# Reading an Antibody Interface, Edit by Edit

One arginine gives this site its character. It sits in a helix near the end of the target chain, with a second arginine on one side and a cysteine on the other, so strong positive charge lies right beside an oily patch. The target is a bacterial enzyme, 3-[(3aS,4S,7aS)-7a-methyl-1,5-dioxo-octahydro-1H-inden-4-yl]propanoyl:CoA ligase, and the sequence shown may be only one domain of it. The binder is an antibody Fv, made of a VH and a VL chain.

Target sequence: MIISGGENIYPAEVESVMLGHPDVAEAALIGVPDPEWGEVGRAIVVRRPGSALTEAELLAYLRSRLASYKVPKFVVFVEDLPKTGAGKIDRAMLRRCYGNQ

Starting binder, VH then VL: VH: QVQLVQSEAEVKKPGSSVKVSCKASGGTFRSYLLSWVRQAPGQGLEWMGGILEAIRYINYAQKFQGRVTITADKSTSTAYMELSSLRSEDTAVYYCAREDSADDDDDESNTTYWGQGTLVTVSS VL: DIQMTQSPSSLSASVGDRVTITCRASQSIEDELNWYQQKPGKAPKLLIYAADKLQSGVPSRFSGSGSGTDFTLTISSLQPEDFATYYCQQVYTMPLTFGQGTKVEIK

Residues are numbered sequentially along each chain, not by an antibody scheme. Every structure and every outcome below is computed; nobody has measured the binding of these designs.

In the starting model, VL faces the arginine, R96. VL E32 forms a salt bridge with it, while V91, M94 and L96 lie against it. VH covers the oily side: L33 touches target M93, L52 touches P82, and I55 reaches V78, L94, C97 and Y98. Around the rim, VH R30 and R56 pair with the acidic E79, and S31 and A54 make backbone hydrogen bonds to K83 and D80. This is the first current lead.

## Trial 1: VH S31A/A54P with VL E32L

With S31A/A54P/E32L, the binder may well bind the target just as before, according to the prediction. The edits fall in CDR-H1, CDR-H2 and CDR-L1. A31 keeps the backbone hydrogen bond to K83 but leans on P82 instead of K83. P54 still touches D80 without the backbone bond, and the uncharged L32 loses the salt bridge to R96. The pose shifts, and new VH contacts with L81, G85 and C97 may offset the losses. The current lead stays.

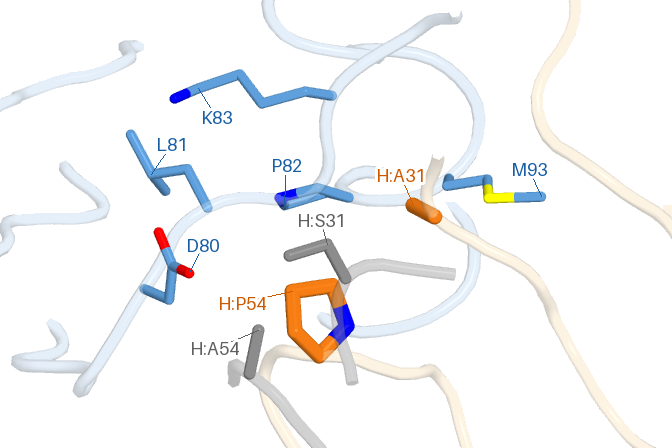
Close-up of VH S31A and A54P near target D80, L81, P82, K83 and M93, with the old side chains gray, the new ones orange and the target's residues blue. Dashes in these pictures mark polar contacts in a single prediction; only those that persist from model to model count as bonds in the text.

## Trial 2: VH S101M

Mutant S101M; predicted target binding is preserved. In CDR-H3, S101 hydrogen-bonds to target D90. M101 gives that up, lies against D90 and A92, and gains a backbone hydrogen bond to G85. Meanwhile VL E32 loses its salt bridge with R96. The larger, oilier side chain probably trades polar contact for surface contact at no net gain. The lead is unchanged.

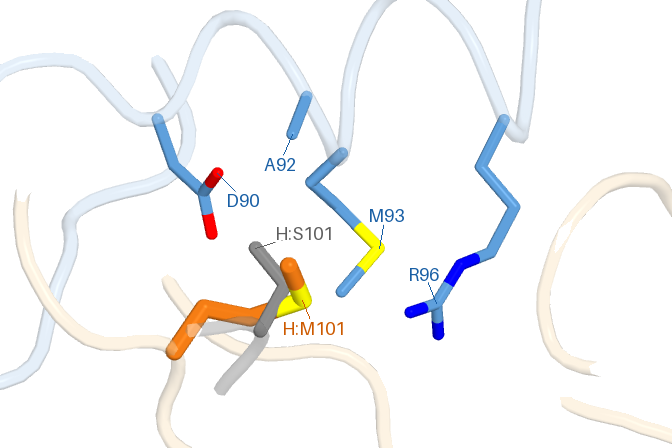
Close-up of VH S101M with target D90, A92, M93 and R96.

## Trial 3: VH S101W/T111L with VL Y92I

Summary for S101W/T111L/Y92I: a predicted setback. W101 leaves D90 and sits against M93 and R96. Position 111, also in CDR-H3, has no lasting target contact before or after, and at CDR-L3 position 92 both side chains only graze the arginines. Elsewhere, VH S31 loses its contacts with K83, and A54 no longer rests on D80. Those rim losses may explain the drop, but the three edits can't be separated. None is kept.

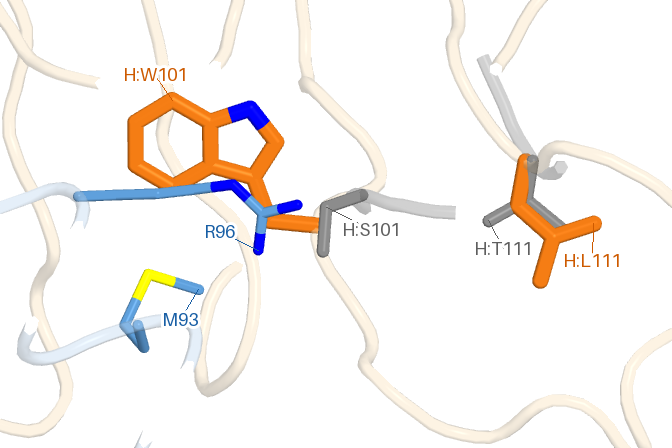
Close-up of VH S101W and T111L with target M93 and R96, the old binder laid onto the new pose.

## Trial 4: VH L33F

If L33F were made, predicted binding of this binder to the target would probably be untouched. L33, in CDR-H1, rests on target M93. F33 does the same and also reaches C97. An oily ring suits these neighbors, yet the extra contact brings no predicted benefit. The lead keeps L33.

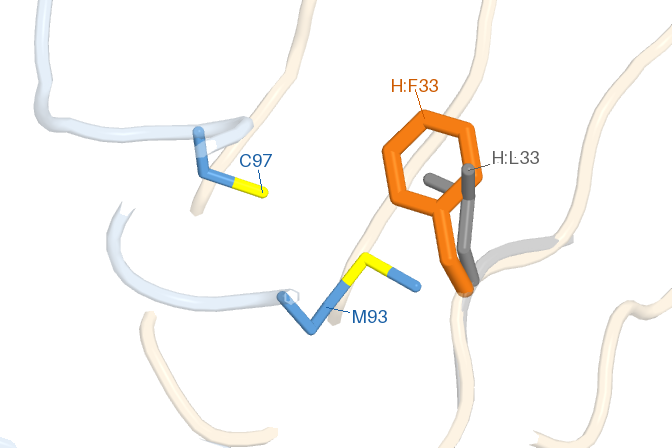
Close-up of VH L33F with target M93 and C97.

## Trial 5: VH L33K with VL V91E/L96Y

With L33K/V91E/L96Y, the overall complex seems far more loosely bound, a large predicted loss. Before the edits, L33 touches M93, while V91 and L96 in CDR-L3 lie against R96, V91 with a backbone hydrogen bond as well. Afterward, the model gives no trustworthy placement for any of the three new residues, so there are no contacts to interpret. A charged lysine in place of an oily leucine beside M93 may contribute, but the edits came together and the blame can't be assigned. The lead is unchanged.

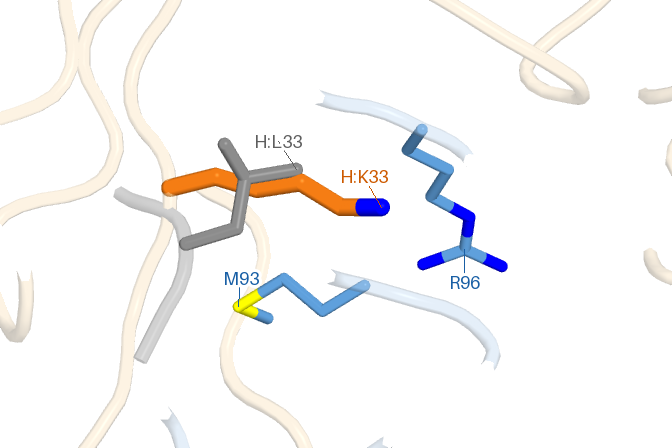
Close-up of VH L33K with target M93 and R96.

## Trial 6: VH L33Y with VL Y92E/T93E

With L33Y/Y92E/T93E, the binder may well bind the target just as before, by prediction. Y33 still rests on M93. In CDR-L3, E92 merely brushes R96, as Y92 does, and E93 keeps the hydrogen bond to N100 that T93 makes. Acidic side chains might be expected to favor the arginines, but no new salt bridge appears, which fits the flat result. The lead stays.

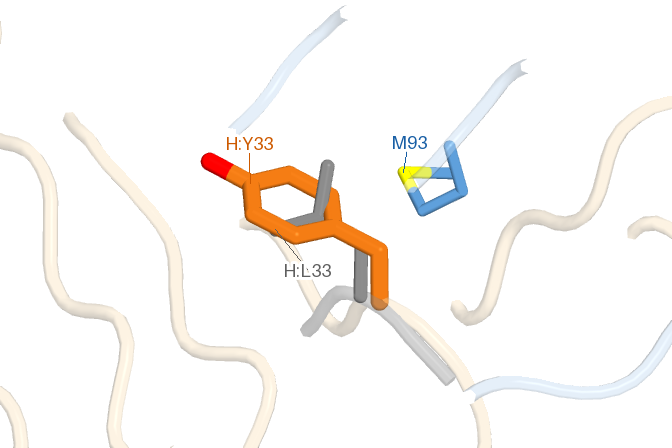
Close-up of VH L33Y with target M93.

## Trial 7: VH Y32W

Mutant Y32W; predicted target binding is preserved. Y32, in CDR-H1, lightly touches K83 and T84, and W32 has no lasting contact at all. Around it, VH I55 swaps L94 for L81, the Y57 side chain bonds to the backbone of C97, and VL M94 gains a backbone bond to R96, while S31 and A54 lose their packing on K83 and D80. These changes seem to cancel. The lead keeps Y32.

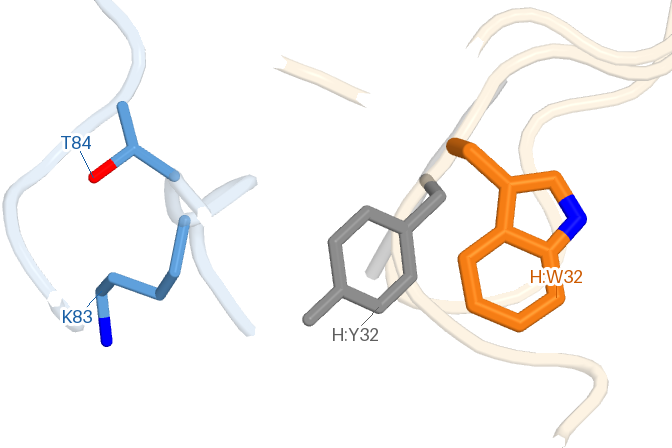
Close-up of VH Y32W with target K83 and T84.

## Trial 8: VH D103S

Summary for D103S: a neutral change, as predicted. Both D103 and S103, in CDR-H3, make only slight contact with T84 and K88. Removing a negative charge near a lysine could matter, but the touch is probably too light here. The lead is unchanged.

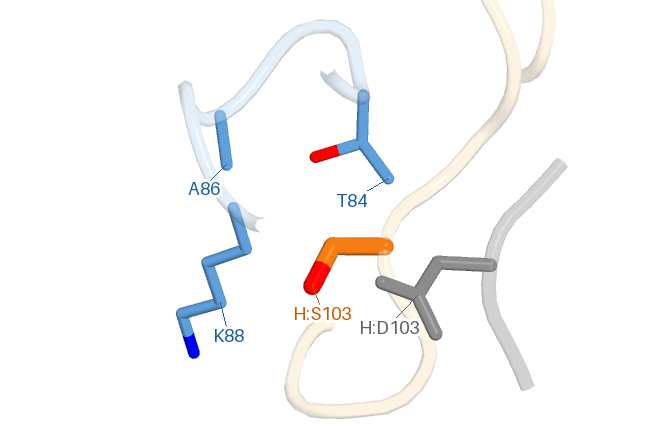
Close-up of VH D103S with target T84, A86 and K88.

## Trial 9: VL T93W

If T93W were made, predicted binding of this binder to the target would probably be untouched. T93, in CDR-L3, hydrogen-bonds to N100. W93 drops that bond and spreads over P33, G99 and N100. VH Y57 and VL M94 gain hydrogen bonds to C97 and R96, while VH S31 loses its backbone bond to K83. The broad ring appears to replace the polar contact without improving on it. The lead keeps T93.

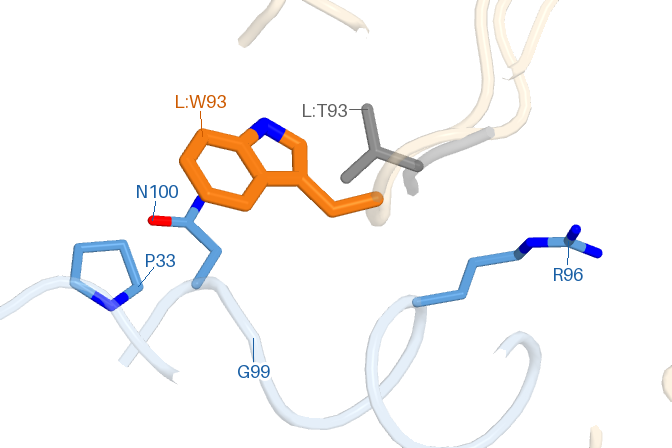
Close-up of VL T93W with target P33, R96, G99 and N100.

## Trial 10: VH A54I

With A54I, the overall complex seems more tightly bound, by prediction. In CDR-H2, A54 touches D80 and shares a backbone hydrogen bond with it. I54 loses that bond but covers D80, L81 and P82. Nearby, S31 moves from K83 onto P82 and its side chain bonds to the backbone of K83, L52 shifts from P82 to C97, and I55 leaves L94. The likely reason for the gain is the larger oily side chain meeting L81 and P82. A54I is carried forward in the new current lead.

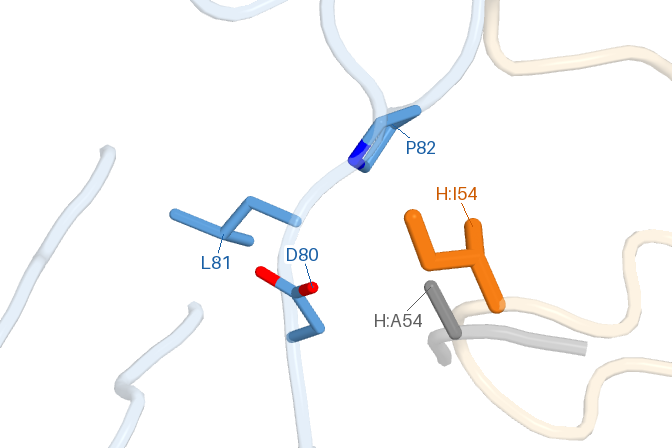
Close-up of VH A54I with target D80, L81 and P82.

## Trial 11: VH I54S

With I54S, the binder may well bind the target less avidly, the model predicts. S54 regains the backbone hydrogen bond to D80 but loses I54's contact with L81 and P82, though L52 returns to P82. A small polar side chain probably can't replace the oily cover. The lead keeps I54.

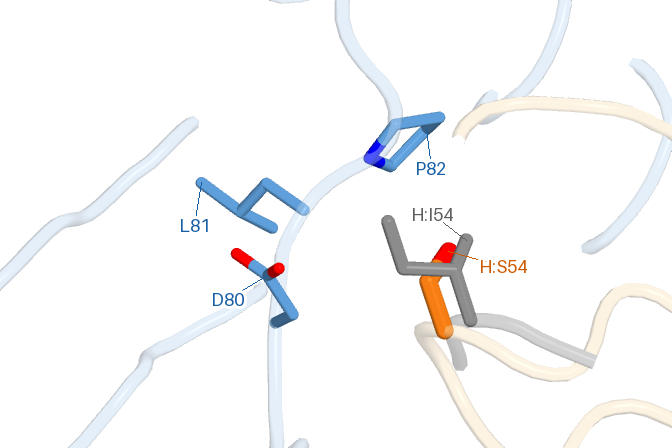
Close-up of VH I54S with target D80, L81 and P82.

## Trial 12: VH S31Q

Mutant S31Q; predicted target binding is preserved. In the current lead, S31 touches P82 and bonds to K83 through both its backbone and its side chain. Q31 keeps only the side-chain bond to the backbone of K83. R30 gains a salt bridge with D80, while S101 loses contact with D90. The new charge pair may balance the losses. The lead keeps S31.

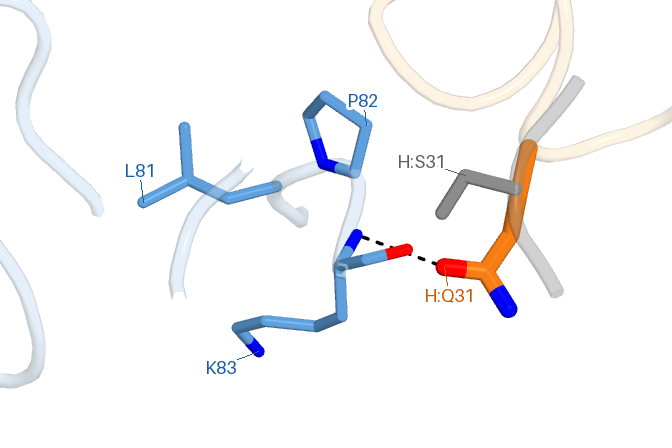
Close-up of VH S31Q with target L81, P82 and K83.

## Trial 13: VH D103E

Summary for D103E: a neutral change, by prediction. In this lead, D103 bonds to T84 and to the backbone of A86, and rests on both. E103 has the same charge but holds on through backbone bonds to G85 and A86. A102 also gains a backbone bond to G85 and I55 regains L94, while L33, S101 and VL M94 lose contact with M93, D90 and R96. Gains and losses appear to balance, and the lead is unchanged.

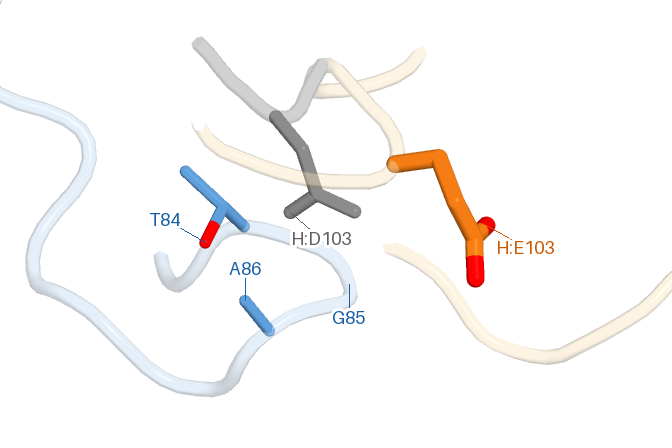
Close-up of VH D103E with target T84, G85 and A86.

## Trial 14: VH L33Y

If L33Y were made, predicted binding of this binder to the target would probably be compromised. Y33 rests on M93 just as L33 does, so the local contact doesn't explain the drop. The losses lie elsewhere: I55 leaves C97, VL E32 loses its salt bridge with R96, and VL V91 no longer lies against R96. L52 regains P82, which may not be enough to compensate. The same edit came at no predicted cost in Trial 6, but with other edits and in the earlier lead. L33 stays.

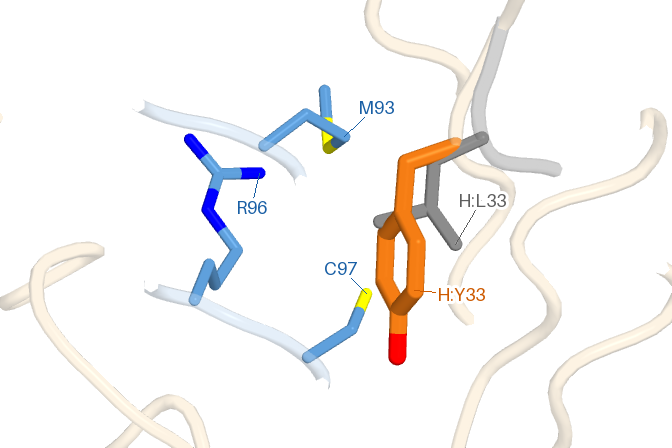
Close-up of VH L33Y with target M93, R96 and C97.

## Trial 15: VL Y92F

With Y92F, the overall complex seems just as tightly bound, by prediction. In this lead, Y92 lies against R95 and makes a backbone hydrogen bond to it. F92 only skims R95 and R96. The contacts suggest a loss that the prediction doesn't show, and nothing in them explains why. The lead keeps Y92.

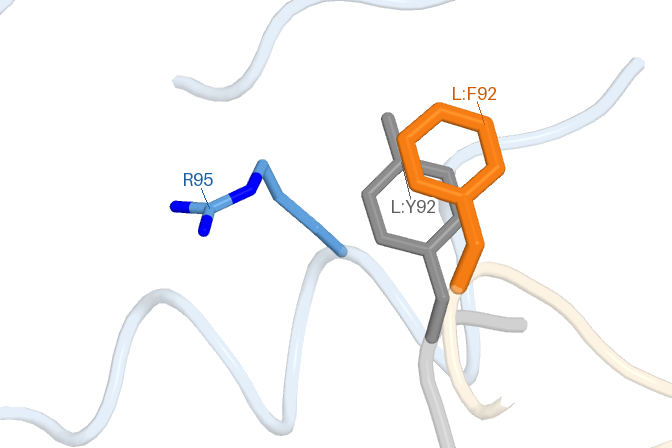
Close-up of VL Y92F with target R95.

## Trial 16: VH I55L with VL V91W/Y92W

With I55L/V91W/Y92W, the binder may well bind the target more avidly, according to the prediction. In CDR-H2, I55 touches V78, C97 and Y98; L55 adds P82 and L94. In CDR-L3, W91 and W92 keep the backbone bonds and packing that V91 and Y92 have with R96 and R95. R30 gains a salt bridge with D80 and S101 a hydrogen bond to R96, while S31 and L52 lose some contacts. Wider oily contact and large aromatic rings beside the arginines may both help, but the trial can't divide the credit. All three edits are carried forward.

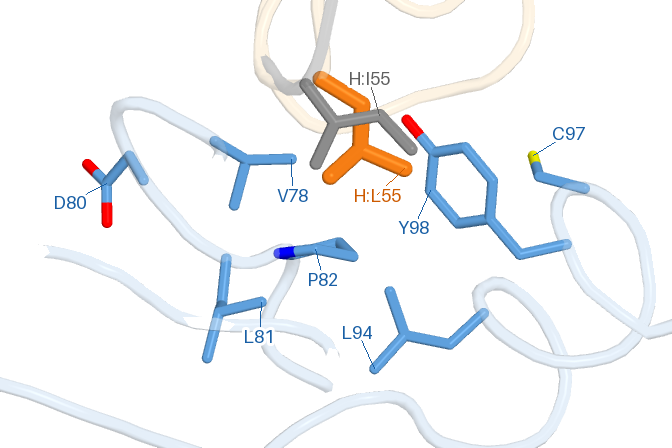
Close-up of VH I55L with target V78, D80, L81, P82, L94, C97 and Y98.

## Trial 17: VH L52F

Mutant L52F; predicted target binding is enhanced. L52, in CDR-H2, rests on M93, and F52 covers both M93 and P82. Around it, R30 moves its salt bridge from D80 to E79, and I54 trades L81 and P82 for packing and a backbone bond at E79. The larger aromatic side chain probably helps by filling more of the oily surface. L52F is carried forward.

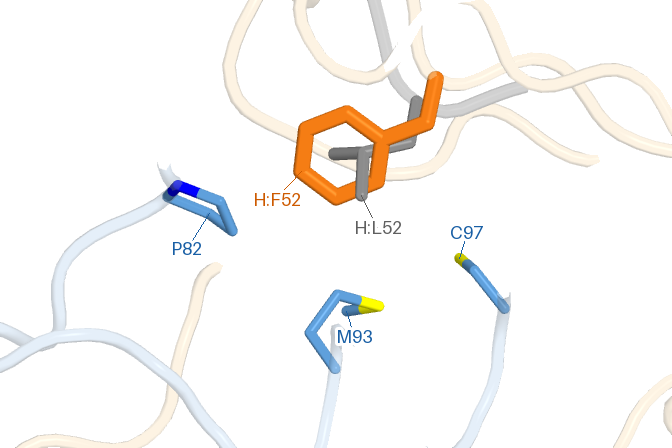
Close-up of VH L52F with target P82, M93 and C97.

## Trial 18: VH Y57F

Summary for Y57F: a neutral change, by prediction. Y57, at the end of the CDR-H2 contact patch, lies against C97 and Y98, and F57 does the same. D103 gains a hydrogen bond to T84. The ring probably matters more here than the tyrosine's hydroxyl group. The lead keeps Y57.

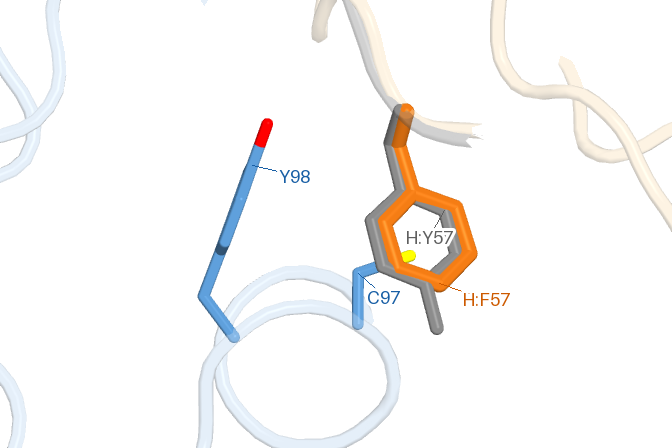
Close-up of VH Y57F with target C97 and Y98.

## The final design

The best design carries L52F, A54I and I55L in VH, and V91W and Y92W in VL. Its predicted binding is far better than the starting design's.

Final binder, VH then VL: VH: QVQLVQSEAEVKKPGSSVKVSCKASGGTFRSYLLSWVRQAPGQGLEWMGGIFEILRYINYAQKFQGRVTITADKSTSTAYMELSSLRSEDTAVYYCAREDSADDDDDESNTTYWGQGTLVTVSS VL: DIQMTQSPSSLSASVGDRVTITCRASQSIEDELNWYQQKPGKAPKLLIYAADKLQSGVPSRFSGSGSGTDFTLTISSLQPEDFATYYCQQWWTMPLTFGQGTKVEIK

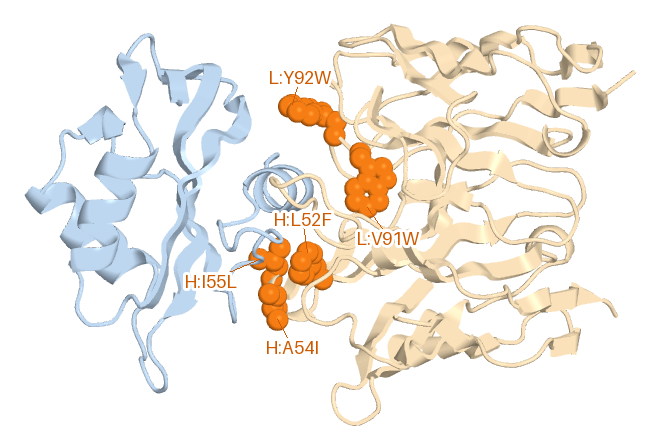
The whole final complex, with the target pale blue, the binder pale orange and the side chains that differ from the start shown as orange spheres.

## What this target wants from a binder

The predictions favor a broad, oily CDR-H2. Position 52 does best with a phenylalanine over P82 and M93. Position 54 wants a bulky aliphatic side chain: isoleucine beats both alanine and serine. Leucine at 55 reaches across V78, P82, L94, C97 and Y98, though its benefit was seen only alongside two other edits. Position 57 needs an aromatic ring, as far as the one swap tested can show.

At VH 33, an oily side chain over M93 is the safe choice. Phenylalanine was tolerated, tyrosine gave mixed results, and lysine appeared only in the combination with the large predicted loss.

Opposite the paired arginines, the final model places VL E32 in salt bridges and tryptophans at 91 and 92. That arrangement is favored as a set, not proven position by position. Glutamate at 91 is a poor bet, again with the doubt of a combined trial.

The rim is more forgiving. VH 31 and 103 and VL 93 accept quite different side chains with little predicted change, so they are less promising places to seek gains. One loose end remains: VH R56 now sits close to target R47, a meeting of like charges that no trial tested.